A binder to this site on pyridoxamine 5'-phosphate oxidase from Actinomycetes faces two chemical tasks. It must satisfy the backbone hydrogen-bonding groups along a β-strand, and it must cover neighboring hydrophobic side chains while accommodating the charged residues among them.

The target sequence is: MSIPVALSDLAATLERFGSGFLLTTAGERIKVVVVDPVVDGSTLRISDPGGGTRANLAANPVLTLTYAPLTPREHALIVDGTGRVEGSDVLVTPTGAVLHRPASHASGPVPEEGCGQDCRPVGPSNPA

The starting minibinder has 64 residues: GRIRLEIELGDNPNEADVKVTYDDDVDEKRLWRIVAIVIYRSVPFMFKNFPSPELRRVVIDVRV

Modelled complex:
Amino acid sequence: MSIPVALSDLAATLERFGSGFLLTTAGERIKVVVVDPVVDGSTLRISDPGGGTRANLAANPVLTLTYAPLTPREHALIVDGTGRVEGSDVLVTPTGAVLHRPASHASGPVPEEGCGQDCRPVGPSNPA
Amino acid sequence: GRIRLEIELGDNPNEADVKVTYDDDVDEKRLWRIVAIVIYRSVPFMFKNFPSPELRRVVIDVRV
């Protein structure tokens, strides 16, 4: 279930969440970095997300920010946008945002292939 | 179609690398929503539970 979030409401909406995950791409690979974006007018500023992230955005500016719900069974926030490297920082221009909740809930850790020790693999147990 | 995510924790405790492969019949817009969901549900848990980055790799298959 996805509920559109107006970009003018994004700043207020972000206050409902903790740290986010910044996703950037290089070919078939996604770099994921924990970030705490700060609203700066109509953009988000991410302080020093790392060289790999900056390199990815220099080659492909498309990015996604995703925020887990602070309370189970509540909505996650997914923000699409583009990024521009500025020194060590990244400036994000959001292009869309949604609040998302899986229709089939209770997706705790679900074992998947490739985890054979004390790891706790996670994935959708009931795809939408 | 099937989406496969191979998640590997990096040397930095706040960083992970994800390799995504998927069948040709998977809609790319739906793909990125599923990837985002898997990431926000998996990566915090993996960071908390797996301090040794060289041995921490998880493979997740999703059918859509």

At the outset, the binder's second strand and the loop before it pair with the target's backbone from Glu28 to Val34. Its first helix lies across target residues including Phe21, Leu23, Ala68 and Ile78.

All structures and outcomes here are computed rather than measured, with each substitution's effect inferred from a predicted interface. Each design is compared with the reference, the best sequence so far. Substituted residues always belong to the binder.

## Design 1: position 14

This design has valine in place of Asn14, a loop residue that rests against the target's Val34 and shares a backbone hydrogen bond with it.

The substitution is predicted to impair binding and is dropped. The binder can no longer be placed reliably, so its new contacts are unknown. Valine branches close to the backbone and may resist a loop conformation that asparagine adopts easily.

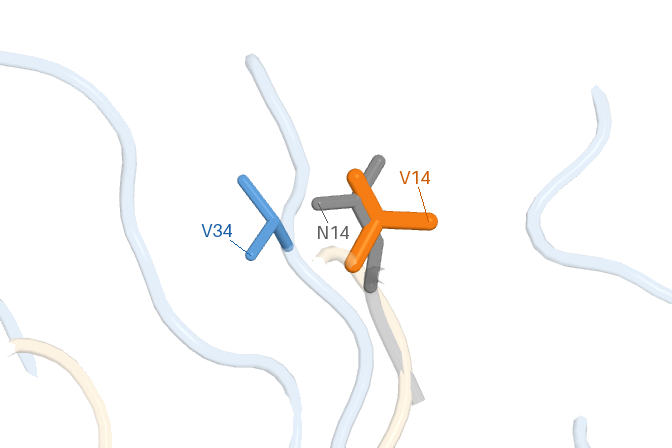
Valine (orange) in place of Asn14 (gray), with the target's Val34 in blue. Here and below, any dashes link polar atoms that lie close in one sampled model; the description keeps to bonds found in a majority of the models.

## Design 2: positions 40 and 41

The helix receives histidine in place of Tyr40 and proline in place of Arg41. Tyr40 lies against the target's Ala68, Pro69 and Ala76, while Arg41 only grazes Pro102 and nearby target residues.

The pair scores far below the reference and leaves no dependable model of the complex. Proline may disrupt the helix, and histidine may suit the nonpolar patch poorly, but their effects cannot be separated.

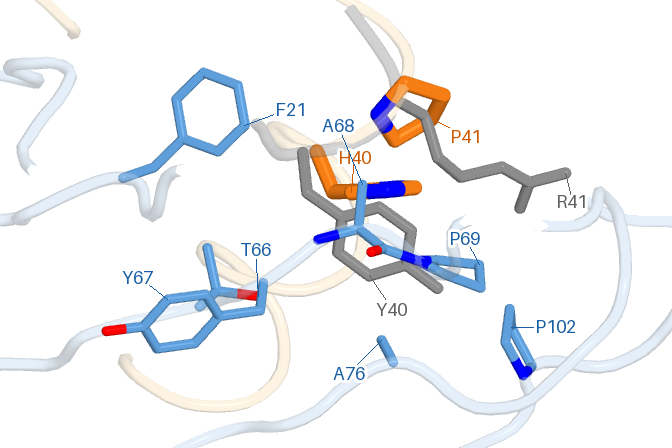
Histidine in place of Tyr40 and proline in place of Arg41, with target residues Ala68, Pro69, Ala76 and Pro102.

## Design 3: position 57

Asparagine stands in place of Arg57, a third-strand residue with no persistent target contact.

The change is predicted to be neutral and is not kept. The binder shifts, and Asn57 brushes the target's Asn126, probably too lightly to matter.

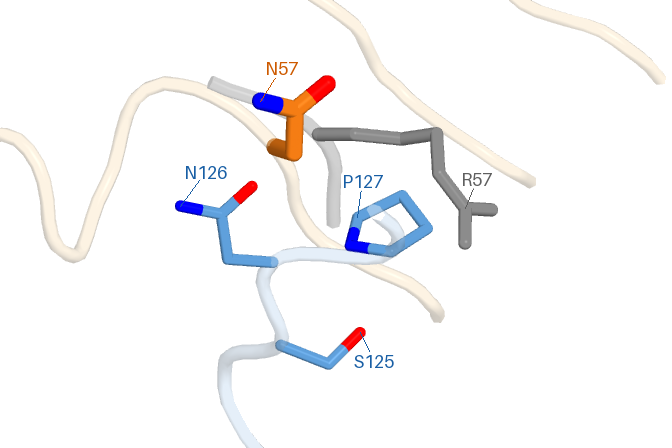
Asparagine in place of Arg57, with the target's Ser125, Asn126 and Pro127.

## Design 4: position 42

Here methionine appears in place of Ser42, which sits on the helix without steadily touching the target.

Predicted binding is essentially unchanged, and serine stays. Methionine finds no lasting partner either, suggesting that extra hydrophobic surface goes unused here.

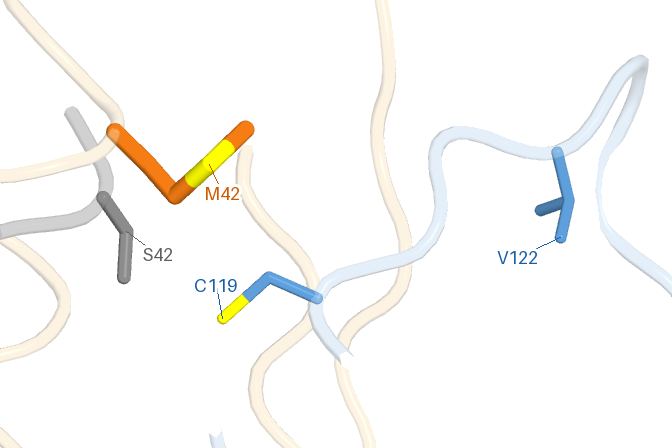
Methionine in place of Ser42, with the target's Cys119 and Val122.

## Design 5: positions 44 and 59

Valine in place of Pro44 accompanies phenylalanine in place of Val59. Pro44, in the helix, meets the target's Phe21; Val59, in the third strand, has no regular target partner.

Together they are predicted to be strongly deleterious, and the binder's placement becomes uncertain. An altered helix shape or crowding by the new ring could be responsible. The starting sequence remains the reference.

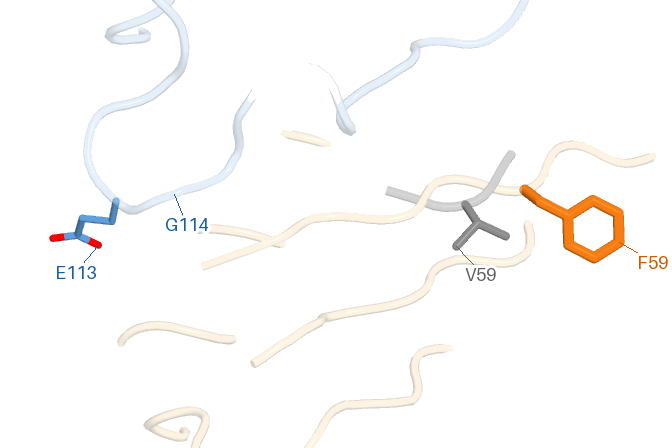
Phenylalanine in place of Val59, with the target's Glu113 and Gly114.

## Design 6: position 47

The substitution is methionine in place of Phe47, a helix residue that leans on the target's Val34.

It is predicted to improve binding, and this design becomes the reference. Met47 retains the Val34 contact, while the binder shifts and brings its Val62 against the target's Cys119. A flexible hydrophobic chain may settle against Val34 more readily than a rigid ring.

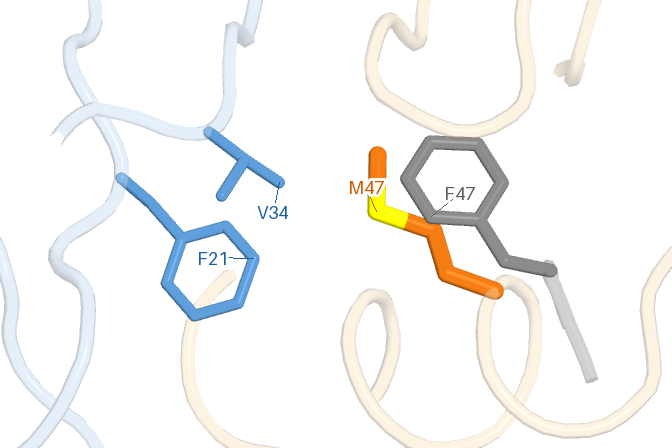
Methionine in place of Phe47, with the target's Phe21 and Val34.

## Design 7: positions 14 and 41

This design combines aspartate in place of Asn14 with lysine in place of Arg41. In the reference, Asn14 engages the target's Val34, and Arg41 lies against its Gly108 and Pro109.

The combination scores about level with the reference and is set aside. Asp14 preserves both the packing and the backbone hydrogen bond, whereas Lys41 only skims the target's Pro102 and Ala106. The contact with target Cys119 disappears. Tolerance may reflect conservative chemistry, since aspartate keeps asparagine's shape and lysine keeps arginine's charge.

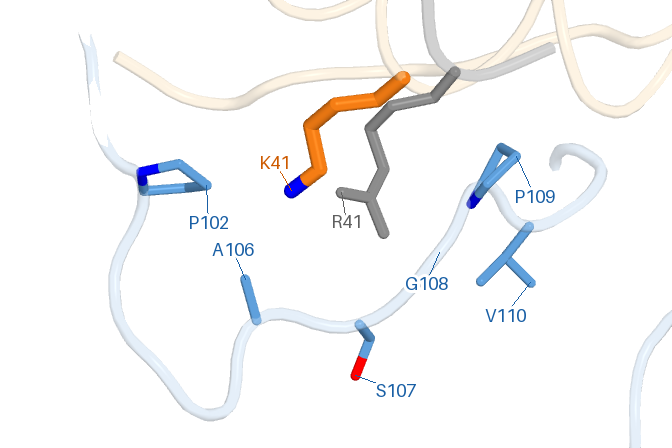
Lysine in place of Arg41, with target residues Pro102, Ala106, Gly108 and Pro109.

## Design 8: position 38

Isoleucine in place of Val38 lengthens a helix side chain that touches the target's Pro109.

The predicted effect is neutral, so valine stays. Ile38 has no consistent target contact, and the shifted binder also leaves the target's Cys119. Neither lost contact appears essential.

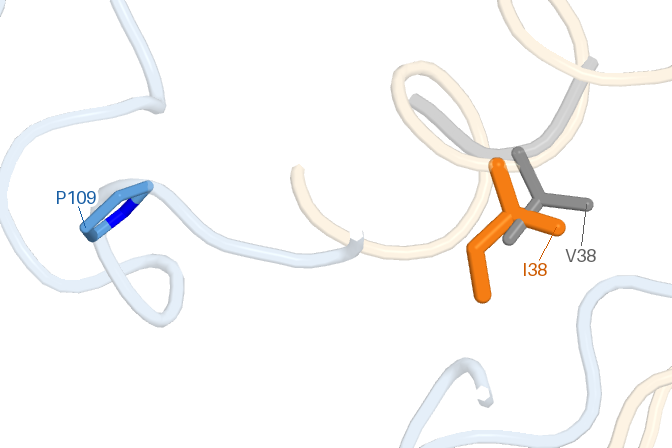
Isoleucine in place of Val38, with the target's Pro109.

## Design 9: position 35

Lysine goes in place of Val35, a helix residue in glancing contact with the target's Ile30.

Binding is predicted to diminish sharply, and the substitution is rejected. No reliable arrangement of the complex emerges. One possibility is that Val35 supports the binder's own hydrophobic packing, where a charge would be costly.

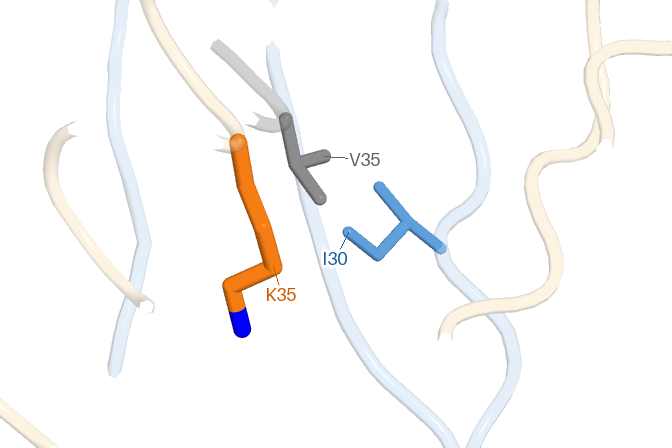
Lysine in place of Val35, with the target's Ile30.

## Design 10: position 40

Phenylalanine in place of Tyr40 removes the hydroxyl from a ring that now contacts the target's Thr66, Ala68, Pro69 and Ala76.

This design scores far below the reference and is discarded. Phe40 touches the same residues, so the contacts do not explain the loss.

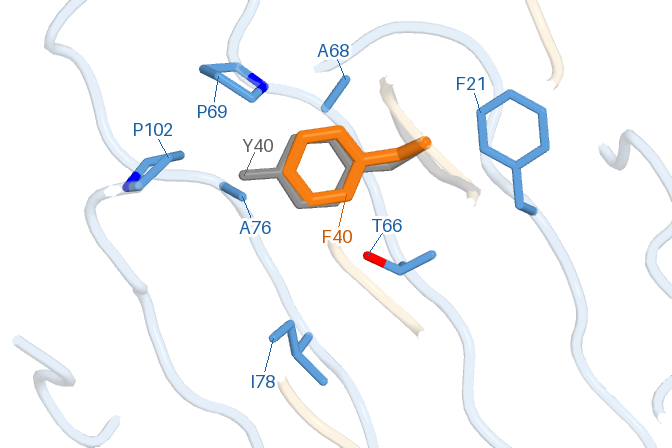
Phenylalanine in place of Tyr40, with target residues Thr66, Ala68, Pro69 and Ala76.

## Design 11: positions 14 and 16

Tyrosine in place of Asn14 is paired with methionine in place of Ala16, on the second strand. The original residues form backbone hydrogen bonds with the target's Val34 and Val32, respectively.

The pair is predicted to impair binding severely and is not retained. Both bonds survive, and packing is added at the target's Val32, Lys31 and Phe21. However, binder Arg33 loses a hydrogen bond to target Ser2, and the target's Cys119 is released. Bulk along the paired strands may strain the fit, though neither substitution can be blamed alone.

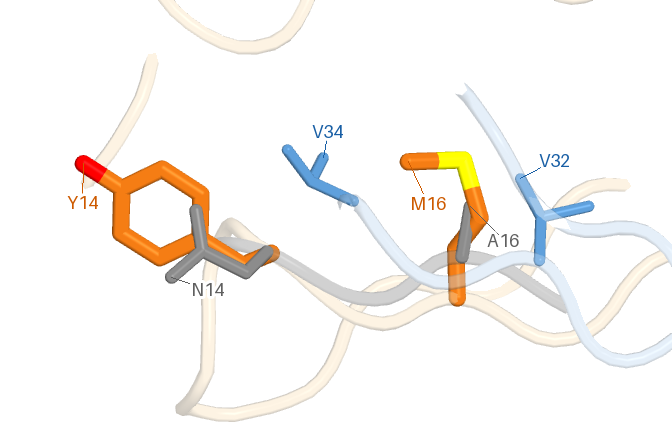
Tyrosine in place of Asn14 and methionine in place of Ala16, with the target's Val32 and Val34.

## Design 12: positions 15 and 20

The second strand takes aspartate in place of Glu15 and isoleucine in place of Val20. Glu15 touches the target's Val33; Val20 contacts its Ile30 and hydrogen-bonds to the backbone of its Glu28.

These changes are predicted to be highly deleterious, and both are dropped. Asp15 forms a salt bridge with target Lys31, and Ile20 keeps valine's contacts while adding packing against Glu28. The shifted binder brings Met47 to target Phe21 and leaves target Cys119. These contacts offer no clear reason for so large a decline.

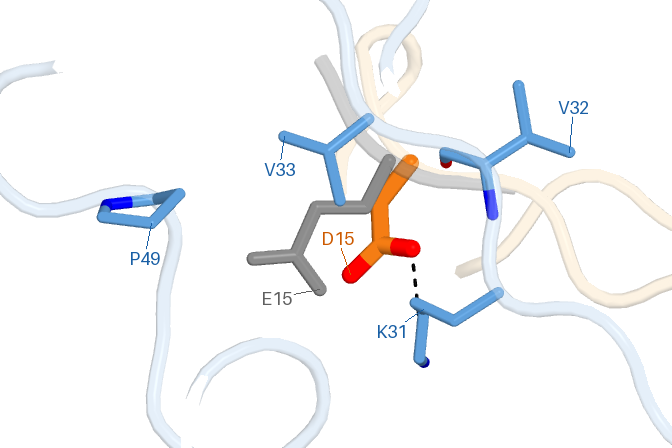
Aspartate in place of Glu15, with target residues Lys31, Val32 and Val33.

## Design 13: positions 25 and 40

Serine in place of Asp25 comes with methionine in place of Tyr40. Asp25 occupies a loop with no sustained target contact, while Tyr40 covers the target's Thr66, Ala68, Pro69 and Ala76.

The combination is predicted to boost binding greatly, and both substitutions join Met47 in the reference. Ser25 remains unengaged, and Met40 keeps tyrosine's partners except Pro69. As the binder moves, its Glu15 settles against target Lys31 and its Lys19 approaches the like-charged target Arg29, while its Val43 and Val62 lose their packing.

Since phenylalanine also lacks the hydroxyl yet fares badly, any advantage of methionine may lie in its flexibility. A contribution from Ser25 cannot be excluded.

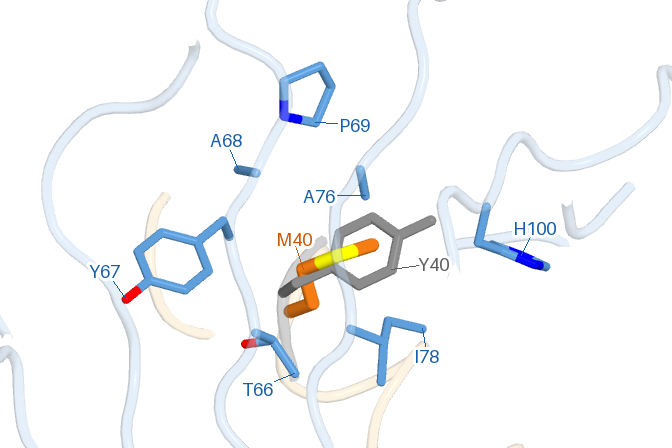
Methionine in place of Tyr40, with target residues Thr66, Ala68, Pro69 and Ala76.

## Design 14: positions 37 and 41

The helix now carries tyrosine in place of Ile37 and glutamine in place of Arg41. Ile37 rests on the target's His100, and Arg41 just reaches its Pro102.

Predicted binding hardly changes, so the reference stands. Tyr37 spans His100 and Pro102, while Gln41 has no stable target contact. The effects may be small or may offset each other.

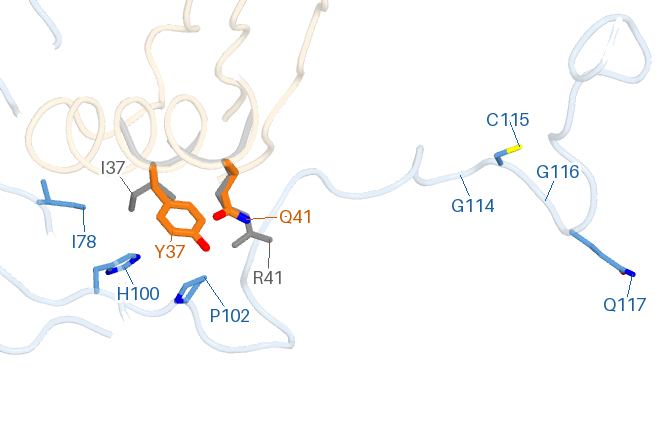
Tyrosine in place of Ile37 and glutamine in place of Arg41, with the target's His100 and Pro102.

## Design 15: positions 39 and 44

This design places valine in place of Ile39 and serine in place of Pro44. From the helix, Ile39 reaches the target's Leu23, Ile30 and Val32, and Pro44 meets its Phe21.

The pair is predicted to be neutral and is not adopted. Val39 keeps only Leu23, Ser44 still meets Phe21, and binder Glu15 loses its hold on target Lys31 and Val33. New packing may compensate: the binder's Val18 reaches Ile30, and its Met40 and Val43 reach Phe21.

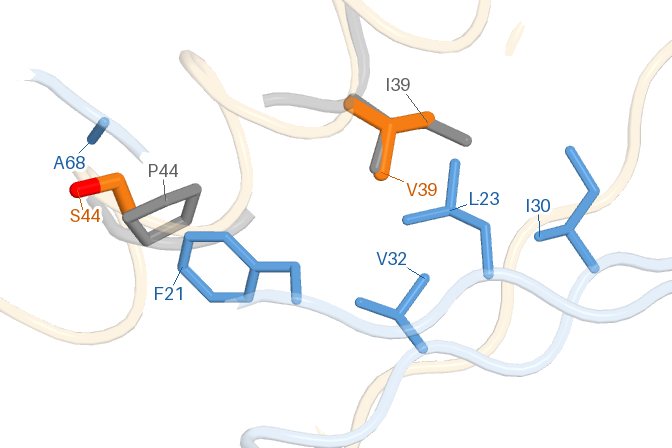
Valine in place of Ile39 and serine in place of Pro44, with target residues Phe21, Leu23, Ile30 and Val32.

## Design 16: positions 14 and 17

Tryptophan in place of Asn14 is combined with serine in place of Asp17. Asn14 adjoins the target's Val34, and Asp17, on the second strand, forms a salt bridge with the target's Lys31.

The design scores far below the reference and is abandoned. Trp14 maintains the Val34 interactions, but Ser17 merely grazes target Arg29 and Ile30. Lys31 loses its salt bridges to both Asp17 and binder Glu15. Lost charge pairing is a plausible cause, as is bulk at position 14.

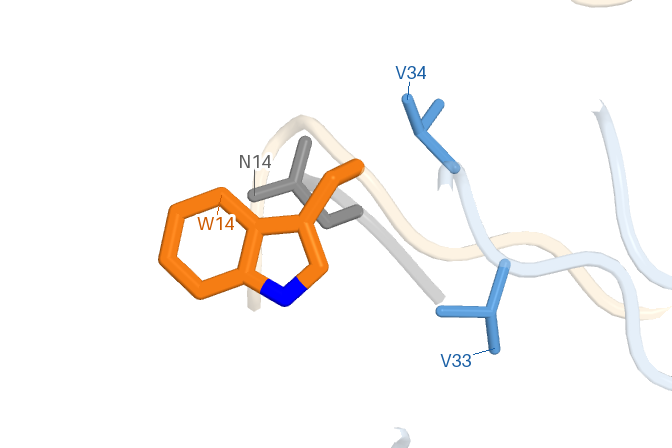
Tryptophan in place of Asn14, with the target's Val33 and Val34.

## Design 17: position 24

Proline is introduced in place of Asp24, a loop residue that does not regularly meet the target.

The result is predicted to be neutral, and aspartate stays. Pro24 is likewise unengaged. The binder shifts and its Glu15 loses both packing and a salt bridge with target Lys31, suggesting that this pairing is dispensable while binder Asp17 remains.

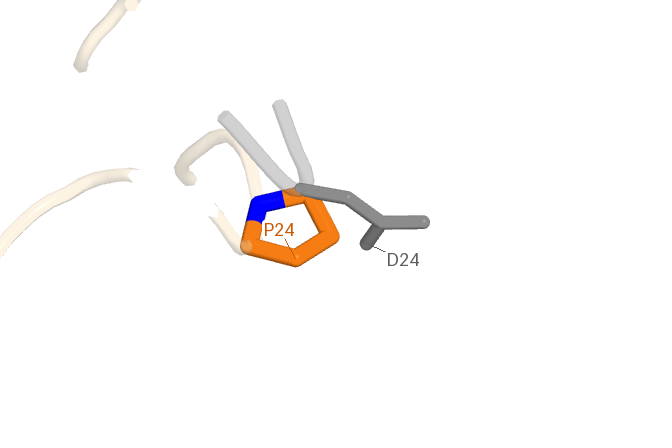
Proline in place of Asp24, with no target residue near enough to show.

## Design 18: positions 36 and 37

Valine in place of Ala36 accompanies tyrosine in place of Ile37. Of these helix neighbors, Ala36 lightly touches the target's Leu23 and Thr66, and Ile37 lies against its His100.

The pair is predicted to be beneficial, and both enter the reference. In the shifted complex, Val36 presses against target Ile78, while Tyr37 only brushes His100. Better hydrophobic filling at position 36 is a reasonable inference, given that Tyr37 brings no gain in design 14, but valine is not tested alone.

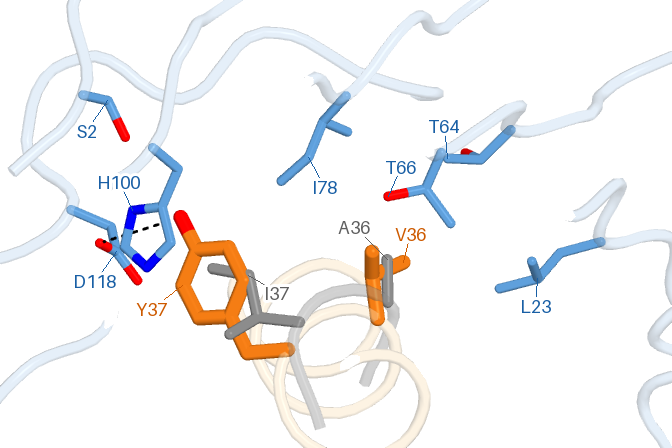
Valine in place of Ala36 and tyrosine in place of Ile37, with target residues Leu23, Thr66, Ile78 and His100.

## Design 19: position 37

Lysine in place of Tyr37 exchanges a ring at the fringe of the target's His100 for a flexible, charged chain.

It scores on a par with the reference, so tyrosine is retained. Lys37 lies against His100, perhaps through its methylene groups. This position seems to accept quite different side chains.

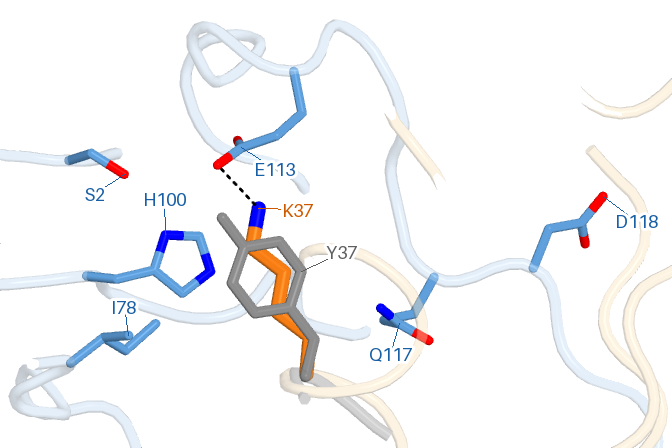
Lysine in place of Tyr37, with target residues Ile78, His100 and Asp118.

## What the predictions favor

The best sequence overall is that of design 18: GRIRLEIELGDNPNEADVKVTYDDSVDEKRLWRIVVYVIMRSVPFMMKNFPSPELRRVVIDVRV

It carries Ser25, Val36, Tyr37, Met40 and Met47. Its interface is modelled with confidence, and its predicted binding is far better than that of the starting design.

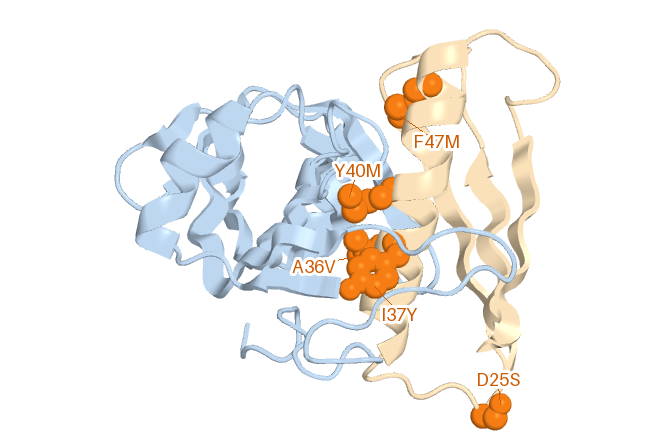
The final complex, with the target pale blue, the binder pale orange and the side chains that differ from the start as orange spheres.

The predictions favor a binder that pairs its backbone at positions 14, 16, 18 and 20 with the target's Val34, Val32, Ile30 and Glu28. Along this edge they favor compact, polar asparagine or aspartate at 14, and the best design keeps alanine at 16 and an acidic residue at 17 facing target Lys31.

On the helix, they favor moderately sized hydrophobic side chains. Methionine at 47, against target Val34, is the only gain traced to a single substitution. Methionine at 40, over target Thr66 and Ala68, and valine at 36, against target Ile78, each belong to a favorable pair. The final model also keeps Trp32 and Ile39 on the target's hydrophobic surface, Pro44 on target Phe21, and Arg33 paired with target Asp80. Binder positions 24, 37, 38, 42 and 57 tolerate the alternatives tried.

The predictions argue against valine at 14, lysine at 35 and phenylalanine at 40. With less certainty, because the evidence comes from paired substitutions, they discourage bulky residues at 14 and 16, loss of the acid at 17 and proline at 41. They also disfavor Asp15 with Ile20, and Val44 with Phe59. At this site, neither a conservative substitution nor an added contact is enough to ensure better predicted binding.